The target is a type II toxin-antitoxin system RelE/ParE family toxin from Pseudonocardiales, or possibly one domain of it: MTYKIEVDPEARDQIRGLPPALLNALGEVMSMLELTPWHGAPFVAANPDGSVRQIVFGHGGTTVVVYMILEHQLRVDVLKVMWVG

The starting binder is a nanobody (VHH) of 122 residues: QVQLQESGGGLVQAGGSLRLSCAASGNINPHNTMGWYRQAPGKEREFVASISYVGSTNYADSVKGRFTISRDNAKNTVYLQMNSLKPEDTAVYYCAVSLIFSSMESGDADYWGQGTQVTVSS

The two are predicted to dock like this:
């Protein structure tokens, strides 16, 4: 059973702006989101079961993907891809 | 720097089958989503099918049950098996790749092939 990935307009622009190495790392993250999206960390630490999750990726852990799991629709909406450095 | 090369198009009788192939070359992220669109003369290009790196598939309603998309990740190649072909399937079929890792149903592709003609005669 896999989740369908949809990408919000802001995140589309952010993904298209990533250098090749970060695009490769993000690709591996996206494959994980299709299979096991709940493995990401909660976006709000005080809400550990929340549907908004995040995964840090990239060299030095400087880039974050923020996404929302719509479990009953088997869908993941990618909300942002941003630099935290 | 990504090139897409379609093959397998041609002329076929209604009820027949064709298999399209598309090989991606160049500096492409292997975890992409690949797919097919088609455009009949005088009509807008429409989504046909897509497949993600992990094998998640999406189909337009008009082709469900008749077309099957598959891929060989080691070769960066996507295939479209088209069975029970109808005259309304006549179109130029375009291979496409999405770098944003989406399902491609919205037409959001970054690289396009040159197209291969499929003609279904009655």
């Amino acid at each position: 059973m896999t989740y369908k990935i949809e990408v919000d307009p802001e995140a589309r622009d952010q993904i298209r702006g990533l250098p090749p190495a970060l695009l490769n790392a993000l690709g591996e993250v996206m494959s994980m989101l299709e299979l096991t999206p709940w493995h990401g960390a909660p976006f709000v630490a005080a809400n550990p079961d929340g549907s908004v999750r995040q995964i840090v990726f990239g060299h030095g852990g400087t880039t974050v993907v923020v996404y929302m799991i719509l479990e009953h629709q088997l869908r993941v909406d990618v909300l942002k891809v941003m630099w935290v450095g | 720097q990504v090139q897409l090369q379609e093959s397998g198009g041609g002329l076929v009788q209604a009820g027949g089958s064709l298999r399209l192939s598309c090989a991606a070359s160049g500096n492409i992220n292997p975890h992409n989503t690949m797919g097919w669109y088609r455009q009949a003369p005088g009509k807008e290009r429409e989504f046909v099918a897509s497949i993600s790196y992990v094998g998640s598939t999406n189909y337009a309603d008009s082709v469900k049950g008749r077309f099957t998309i598959s891929r060989d990740n080691a070769k960066n190649t996507v295939y479209l098996q088209m069975n029970s072909l109808k005259p309304e399937d006549t179109a130029v079929y375009y291979c496409a790749v999405s770098l944003i890792f989406s399902s491609m149903e919205s037409g959001d592709a970054d690289y396009w092939g040159q197209g291969t003609q499929v003609t279904v005669s009655s």

The site on the target combines an N-terminal loop and strand (Thr2 to Val7) with a helical surface. That surface offers basic Arg12 and Arg16, hydrophobic Ile15, Leu23, Leu26 and Met30, and acidic Glu28 and Glu34. Numbering is sequential along each chain and follows no antibody scheme. All structures and outcomes here are computed predictions, and none has been confirmed by experiment.

Each design modifies the current lead, initially the starting binder, and its edits carry forward only if it becomes the new lead.

## Design 1

Problem: Binder Val54, in CDR2, rests against target Ser31, Glu34 and Leu35. Would Val54→Gly be a gain or a loss for predicted binding?

Solution: A loss. The variant cannot be placed reliably on the target. Glycine probably gives up valine's packing and loosens the loop.

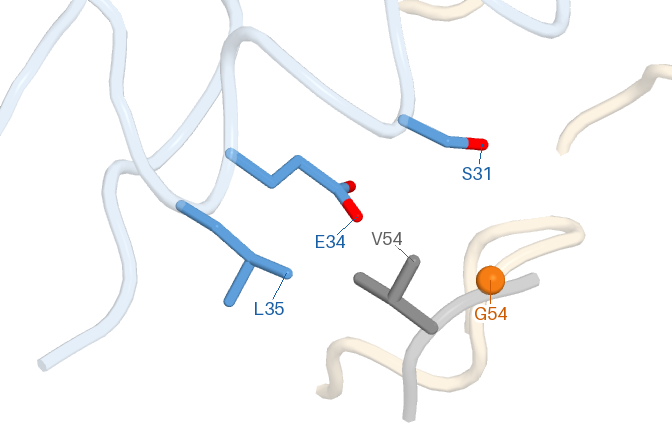
Val54→Gly beside target Ser31, Glu34 and Leu35, with the old side chain gray, the new residue orange and the target blue. Each close-up shows one of several predicted models, with close polar atoms joined by dashes; the text goes by what most predictions agree on, which may be fewer bonds.

## Design 2

Problem: Binder His31, in CDR1, lies against target Gly27 and Glu28 and hydrogen-bonds to target Ser31. Give a verdict on His31→Ser: tighter, looser or the same predicted binding?

Solution: Looser. No dependable binding geometry emerges. Serine may be too short to cover this stretch of helix.

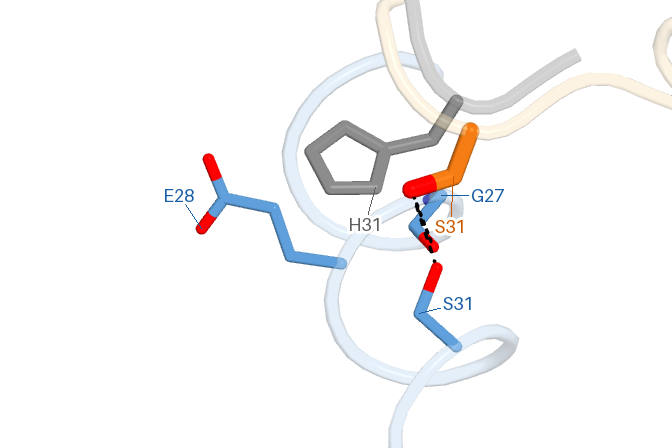
His31→Ser with target Gly27, Glu28 and Ser31.

## Design 3

Problem: Binder Ser102, in CDR3, only grazes target Ile5 and Val7. Is Ser102→Ala harmful or helpful to the modelled complex?

Solution: Neither; it is roughly neutral and is not kept. Alanine brushes target Val7 and Arg12, and binder Glu105 no longer sits near the like-charged target Glu6. The serine hydroxyl seems to contribute little.

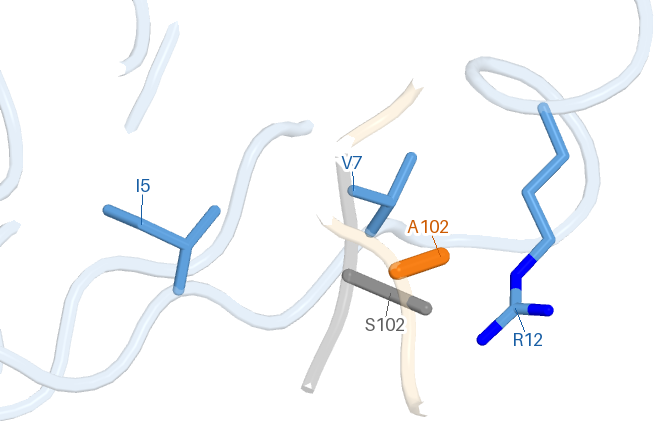
Ser102→Ala with target Ile5, Val7 and Arg12.

## Design 4

Problem: Binder Ser56 (CDR2) hydrogen-bonds to target Thr2 and Glu34, while binder Ile100 (CDR3) sits against target Arg12, Ile15 and Arg16. How does predicted binding shift, if at all, with Ser56→Thr/Ile100→Val?

Solution: It shifts upward, and this design becomes the current lead. Both positions keep their partners, and Thr56 also presses against target Thr2. Threonine's added methyl or valine's smaller size could help, but their effects cannot be separated.

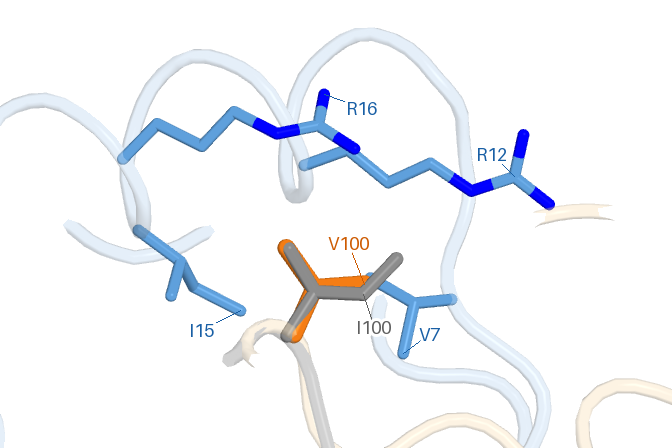
Ile100→Val with target Val7, Arg12, Ile15 and Arg16.

## Design 5

Problem: Binder Phe101, in CDR3, nestles among target Ile15, Leu23, Leu26, Gly27 and Met30. For Phe101→Tyr, indicate the direction of any change in predicted binding.

Solution: Downward. Tyrosine keeps target Met30 but moves toward Ser31 and Glu34, hydrogen-bonding to both, and binder Thr56 loses its packing against target Thr2. The hydroxyl's need for polar partners probably draws the ring off the hydrophobic patch.

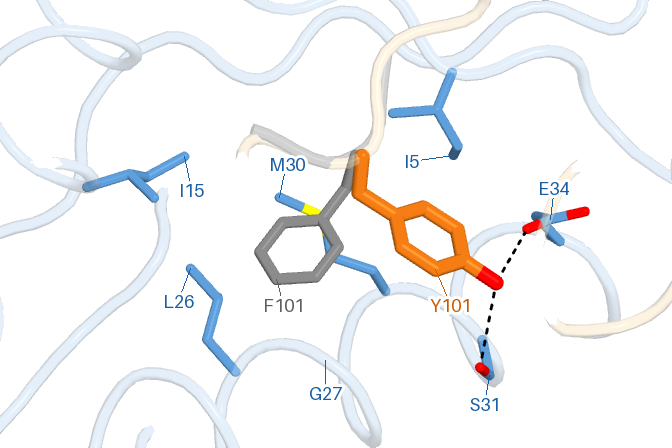
Phe101→Tyr with target Ile15, Leu26, Gly27, Met30, Ser31 and Glu34.

## Design 6

Problem: In the binder's CDR3, Asp108 and Asp110 form salt bridges with target Arg12 and Arg16, respectively. What is the net effect of Asp108→Ser/Asp110→Asn on predicted binding?

Solution: A net loss, with the binder's position left uncertain. Neutral side chains cannot balance the arginines' charge, which is a likely cause, although each edit's share is unknown.

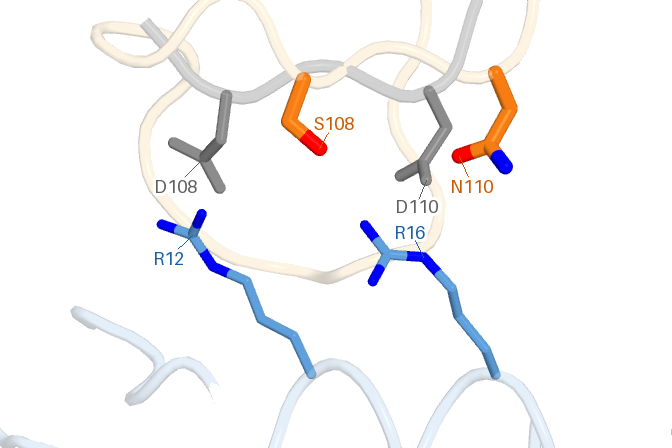
Asp108→Ser/Asp110→Asn with target Arg12 and Arg16.

## Design 7

Problem: In the current lead, which carries Thr56 and Val100, binder Ser102 still skims target Ile5 and Val7. Would Ser102→Ala be a gain or a loss for predicted binding here?

Solution: Neither one, so the lead stands. Alanine lightly touches target Ile5. Binder Asp108 gains a salt bridge to target Arg16 while binder Ser103 loses its hydrogen bond to target Glu6, changes that may offset each other.

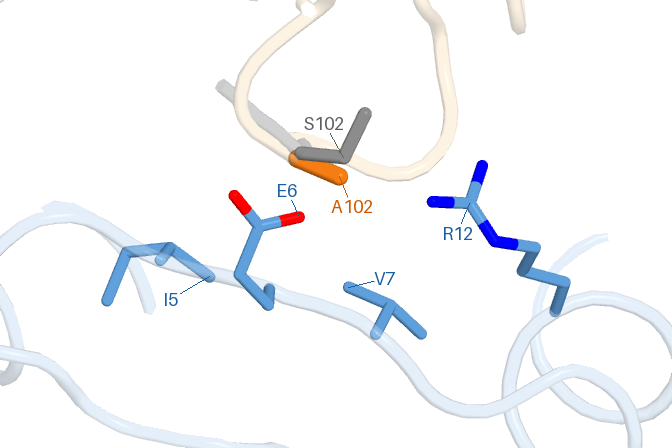
Ser102→Ala with target Ile5, Glu6, Val7 and Arg12.

## Design 8

Problem: Binder Thr33, in CDR1, makes no consistent contact with the target. Give a verdict on Thr33→Pro: tighter, looser or the same predicted binding?

Solution: Tighter, and Pro33 joins the current lead. Proline makes no lasting contact either. Binder Asn29 loses a hydrogen bond to target Asn24, and binder Phe101 leaves target Leu23. The contacts do not explain the gain; proline may stiffen the loop in a useful shape.

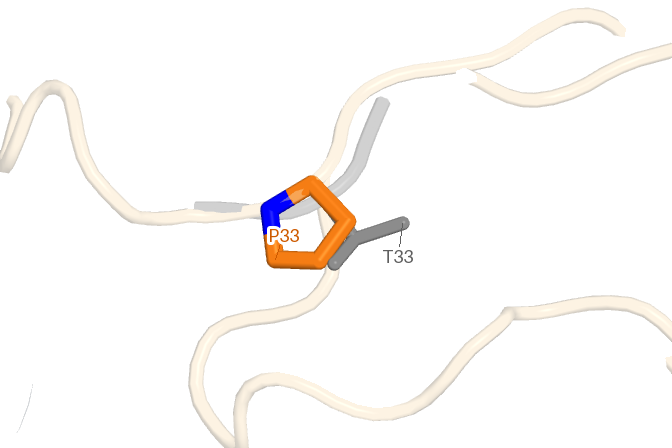
Thr33→Pro, with no target residue near enough to draw.

## Design 9

Problem: Binder Tyr53 (CDR2) just reaches target Ser31, and binder Phe101 covers target Ile15, Leu26, Gly27 and Met30. Is Tyr53→Trp/Phe101→Val harmful or helpful to the modelled complex?

Solution: Very harmful, and no trustworthy arrangement of the two chains results. Valine may leave the hydrophobic patch underfilled, tryptophan may crowd its neighbors, or both.

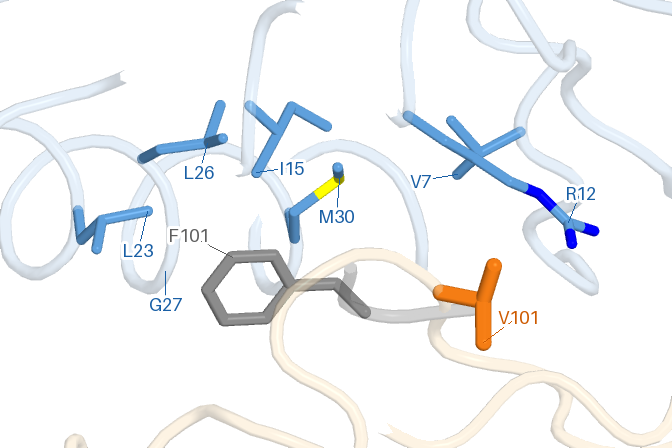
Phe101→Val with target residues including Ile15, Leu26, Gly27 and Met30.

## Design 10

Problem: Binder Thr56 hydrogen-bonds to target Thr2 and Glu34, and binder Phe101 contacts target Ile15, Leu26, Gly27 and Met30. How does predicted binding shift, if at all, with Thr56→Ser/Phe101→Leu?

Solution: It shifts sharply downward. Ser56 scarcely reaches its partners, and Leu101 retains only target Leu26 and Met30. Serine makes those hydrogen bonds in the starting binder, so the smaller residue at 101 may alter how the binder sits, but neither edit is tested alone.

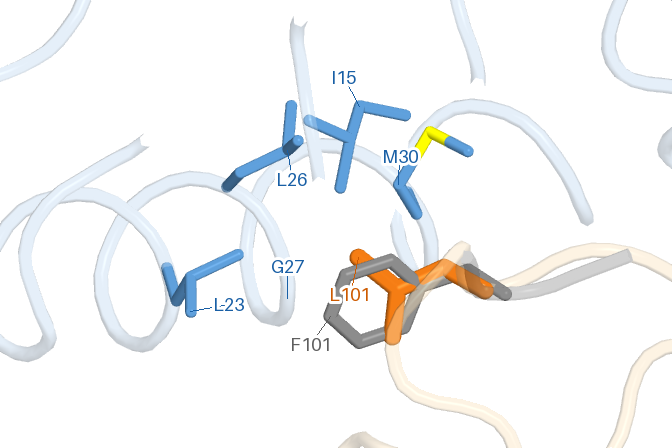
Phe101→Leu with target Ile15, Leu23, Leu26, Gly27 and Met30.

## Design 11

Problem: Binder Ser52 (CDR2) hydrogen-bonds to target Glu34, and binder Leu99 (CDR3) makes glancing contact with target Ile15. For Ser52→Asn/Leu99→Gly, indicate the direction of any change in predicted binding.

Solution: Steeply downward. The complex is too uncertain to read contacts from. Asparagine may fit poorly beside target Glu34, or glycine may remove internal support for CDR3.

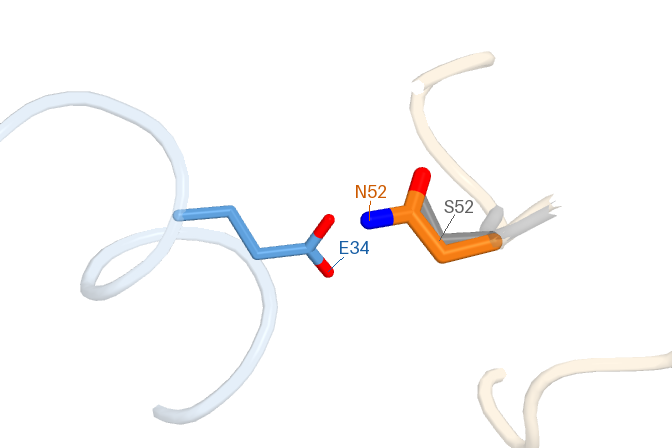
Ser52→Asn beside target Glu34, with the variant laid onto the earlier design's pose.

## Design 12

Problem: Binder His31 lies on target Gly27 and Glu28, hydrogen-bonding to the Gly27 backbone and to target Ser31. Binder Ser102 now rests on target Val7. What is the net effect of His31→Lys/Ser102→Met on predicted binding?

Solution: A net loss. Lys31 keeps the packing but hydrogen-bonds to target Asn24 instead, and Met102 spreads over target Glu6, Val7 and Arg12. Binder Thr56 loses its hydrogen bond to target Thr2, and binder Ser103 loses contacts with target Lys4 and Glu6. Either the changed bonding on the helix or added bulk beside the strand could be responsible.

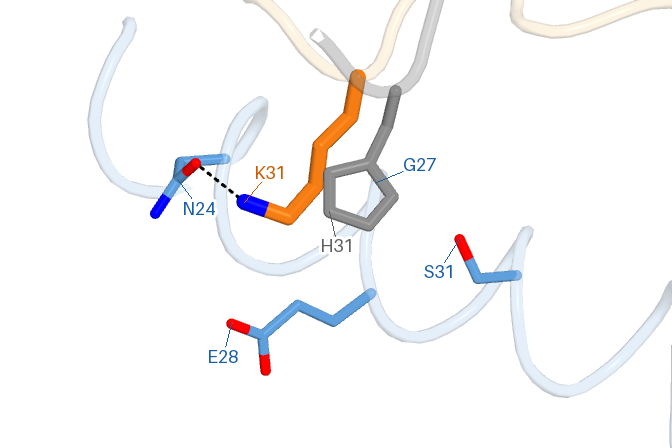
His31→Lys with target Asn24, Gly27, Glu28 and Ser31.

## Design 13

Problem: In CDR3, binder Ser106 grazes target Glu6, and binder Asp108 forms a salt bridge with target Arg12. Would Ser106→Ala/Asp108→Glu be a gain or a loss for predicted binding?

Solution: Neither one, and the lead is unchanged. Ala106 has no regular partner. Glu108 keeps the salt bridge, though it approaches the like-charged target Glu6. Charge seems to matter more than length at 108.

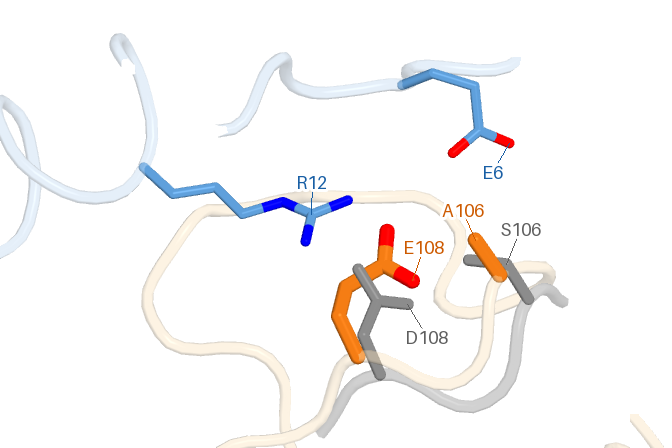
Ser106→Ala/Asp108→Glu with target Glu6 and Arg12.

## Design 14

Problem: Binder Val54 still sits against target Ser31, Glu34 and Leu35. Give a verdict on Val54→Gln: tighter, looser or the same predicted binding?

Solution: Looser. Glutamine keeps target Ser31 and Glu34 but loses Leu35, and binder Thr56 no longer presses against target Thr2. Taken with the glycine result, this suggests that a compact, nonpolar side chain suits position 54.

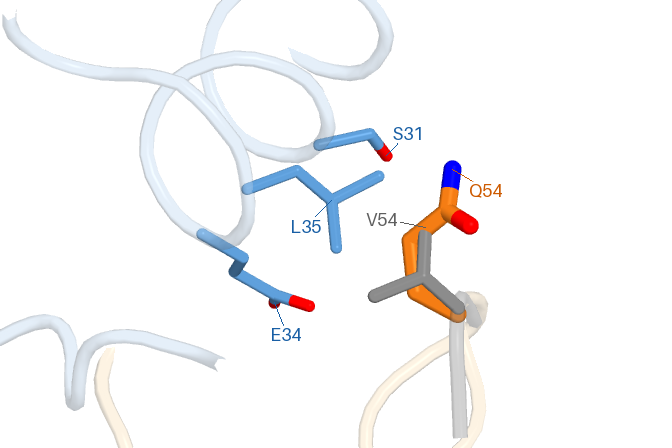
Val54→Gln with target Ser31, Glu34 and Leu35.

## Design 15

Problem: Binder Val100 contacts target Arg12, Ile15 and Arg16. Is Val100→Ala harmful or helpful to the modelled complex?

Solution: Harmful. Alanine reaches only target Arg12, although binder Asn29 regains its hydrogen bond to target Asn24. A lone methyl is probably too small to fill the space between target Ile15 and the arginines' nonpolar stems.

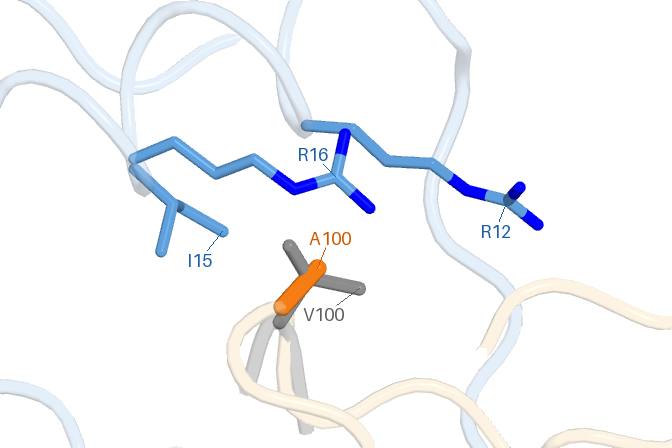
Val100→Ala with target Arg12, Ile15 and Arg16.

## Design 16

Problem: Binder His31 covers target Gly27 and Glu28, with hydrogen bonds to the Gly27 backbone and target Ser31. How does predicted binding shift, if at all, with His31→Arg?

Solution: It shifts upward, and Arg31 enters the current lead. Arginine keeps the packing and the bond to target Ser31, but not the backbone bond. Binder Asn29 switches from the target's Leu23 backbone to Asn24, binder Val100 gains target Val7, and binder Phe101 loses target Ile15. No salt bridge to target Glu28 appears, but arginine may benefit from that nearby negative charge while still bonding to the helix.

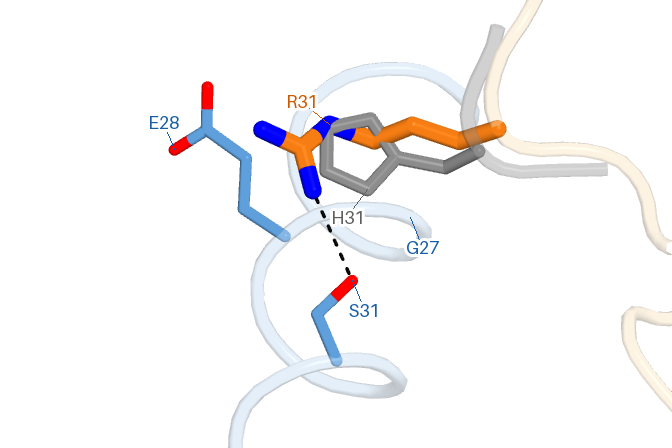
His31→Arg with target Gly27, Glu28 and Ser31.

## Design 17

Problem: Binder Tyr53 has only slight contact with target Ser31. For Tyr53→Arg, indicate the direction of any change in predicted binding.

Solution: Downward. Arg53 lies on target Gly27, hydrogen-bonds to its backbone and to target Ser31, and forms a salt bridge with target Glu28. Binder Arg31 also pairs with that glutamate but loses its packing and hydrogen bond. The arginines seem to compete for one spot, and new hydrogen bonds from binder Ser102 and Ser103 to target Arg12 and Ile5 apparently do not compensate.

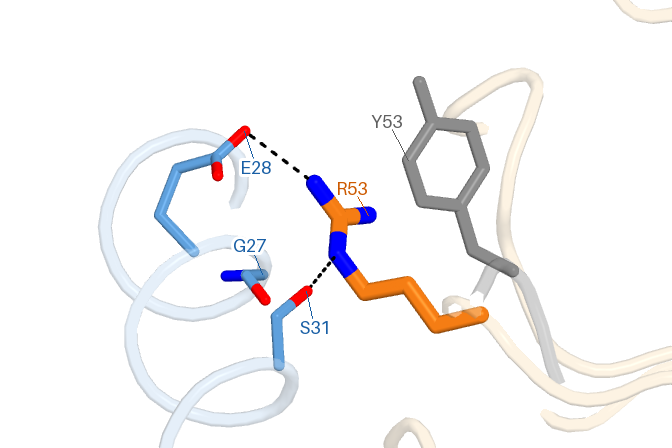
Tyr53→Arg with target Gly27, Glu28 and Ser31.

## Design 18

Problem: Binder Asn29 (CDR1) hydrogen-bonds to target Asn24, and binder Val100 fits against target Val7, Arg12, Ile15 and Arg16. What is the net effect of Asn29→Phe/Val100→Leu on predicted binding?

Solution: A large net loss. Phe29 trades the hydrogen bond for packing against target Leu23 and Asn24, and Leu100 loses target Val7. Binder Arg31 loses its bond to target Ser31, while binder Thr56 and Asn58 lose packing against target Thr2 and Lys4. Extra bulk at either position may unseat the binder.

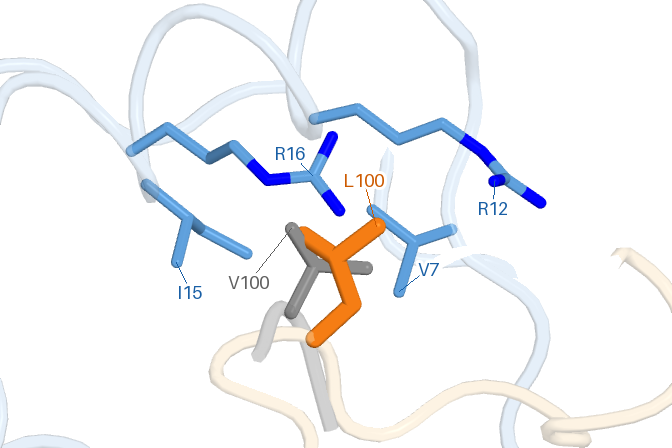
Val100→Leu with target Val7, Arg12, Ile15 and Arg16.

## What the target wants

Design 16 is the best overall, carrying His31→Arg/Thr33→Pro/Ser56→Thr/Ile100→Val. Its interface is modelled with confidence, and it is predicted to bind far better than the starting nanobody.

Its sequence is: QVQLQESGGGLVQAGGSLRLSCAASGNINPRNPMGWYRQAPGKEREFVASISYVGTTNYADSVKGRFTISRDNAKNTVYLQMNSLKPEDTAVYYCAVSLVFSSMESGDADYWGQGTQVTVSS

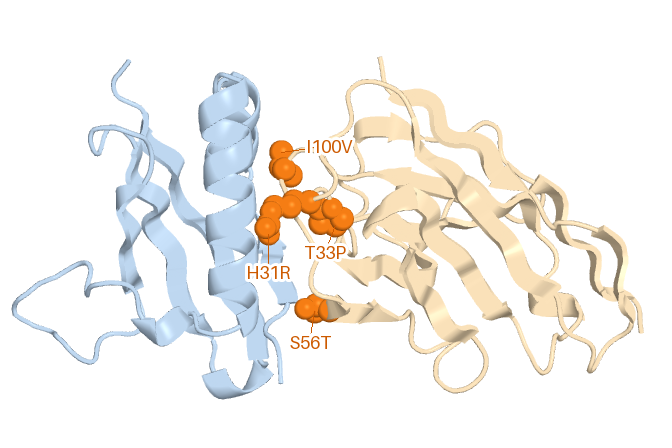
The final complex, with the target pale blue, the binder pale orange and the side chains that differ from the start as orange spheres.

In the binder's CDR3, the predictions favor phenylalanine at 101 against target Leu26, Gly27 and Met30, and a medium-sized hydrophobic residue such as valine at 100. They also favor acidic side chains at 108 and 110, opposite target Arg12 and Arg16. Binder Ser103 pairs backbone to backbone with target Ile5, and binder Glu105 forms a salt bridge with target Lys4, though neither is tested by an edit.

In CDR1, the predictions favor arginine at 31 on the target helix and proline at 33, despite its lack of steady target contact. In CDR2 they favor compact, nonpolar Val54, flanked by Ser52 and Thr56, whose small hydroxyl side chains suit target Glu34. The evidence for those two comes only from paired edits.

The predictions argue against tyrosine at binder position 101, alanine at 100, serine at 31, glycine or glutamine at 54, arginine at 53 alongside Arg31, and neutralizing both 108 and 110. The largest predicted losses come from paired edits that include a smaller residue at 101, asparagine at 52 with glycine at 99, or added bulk at both 29 and 100.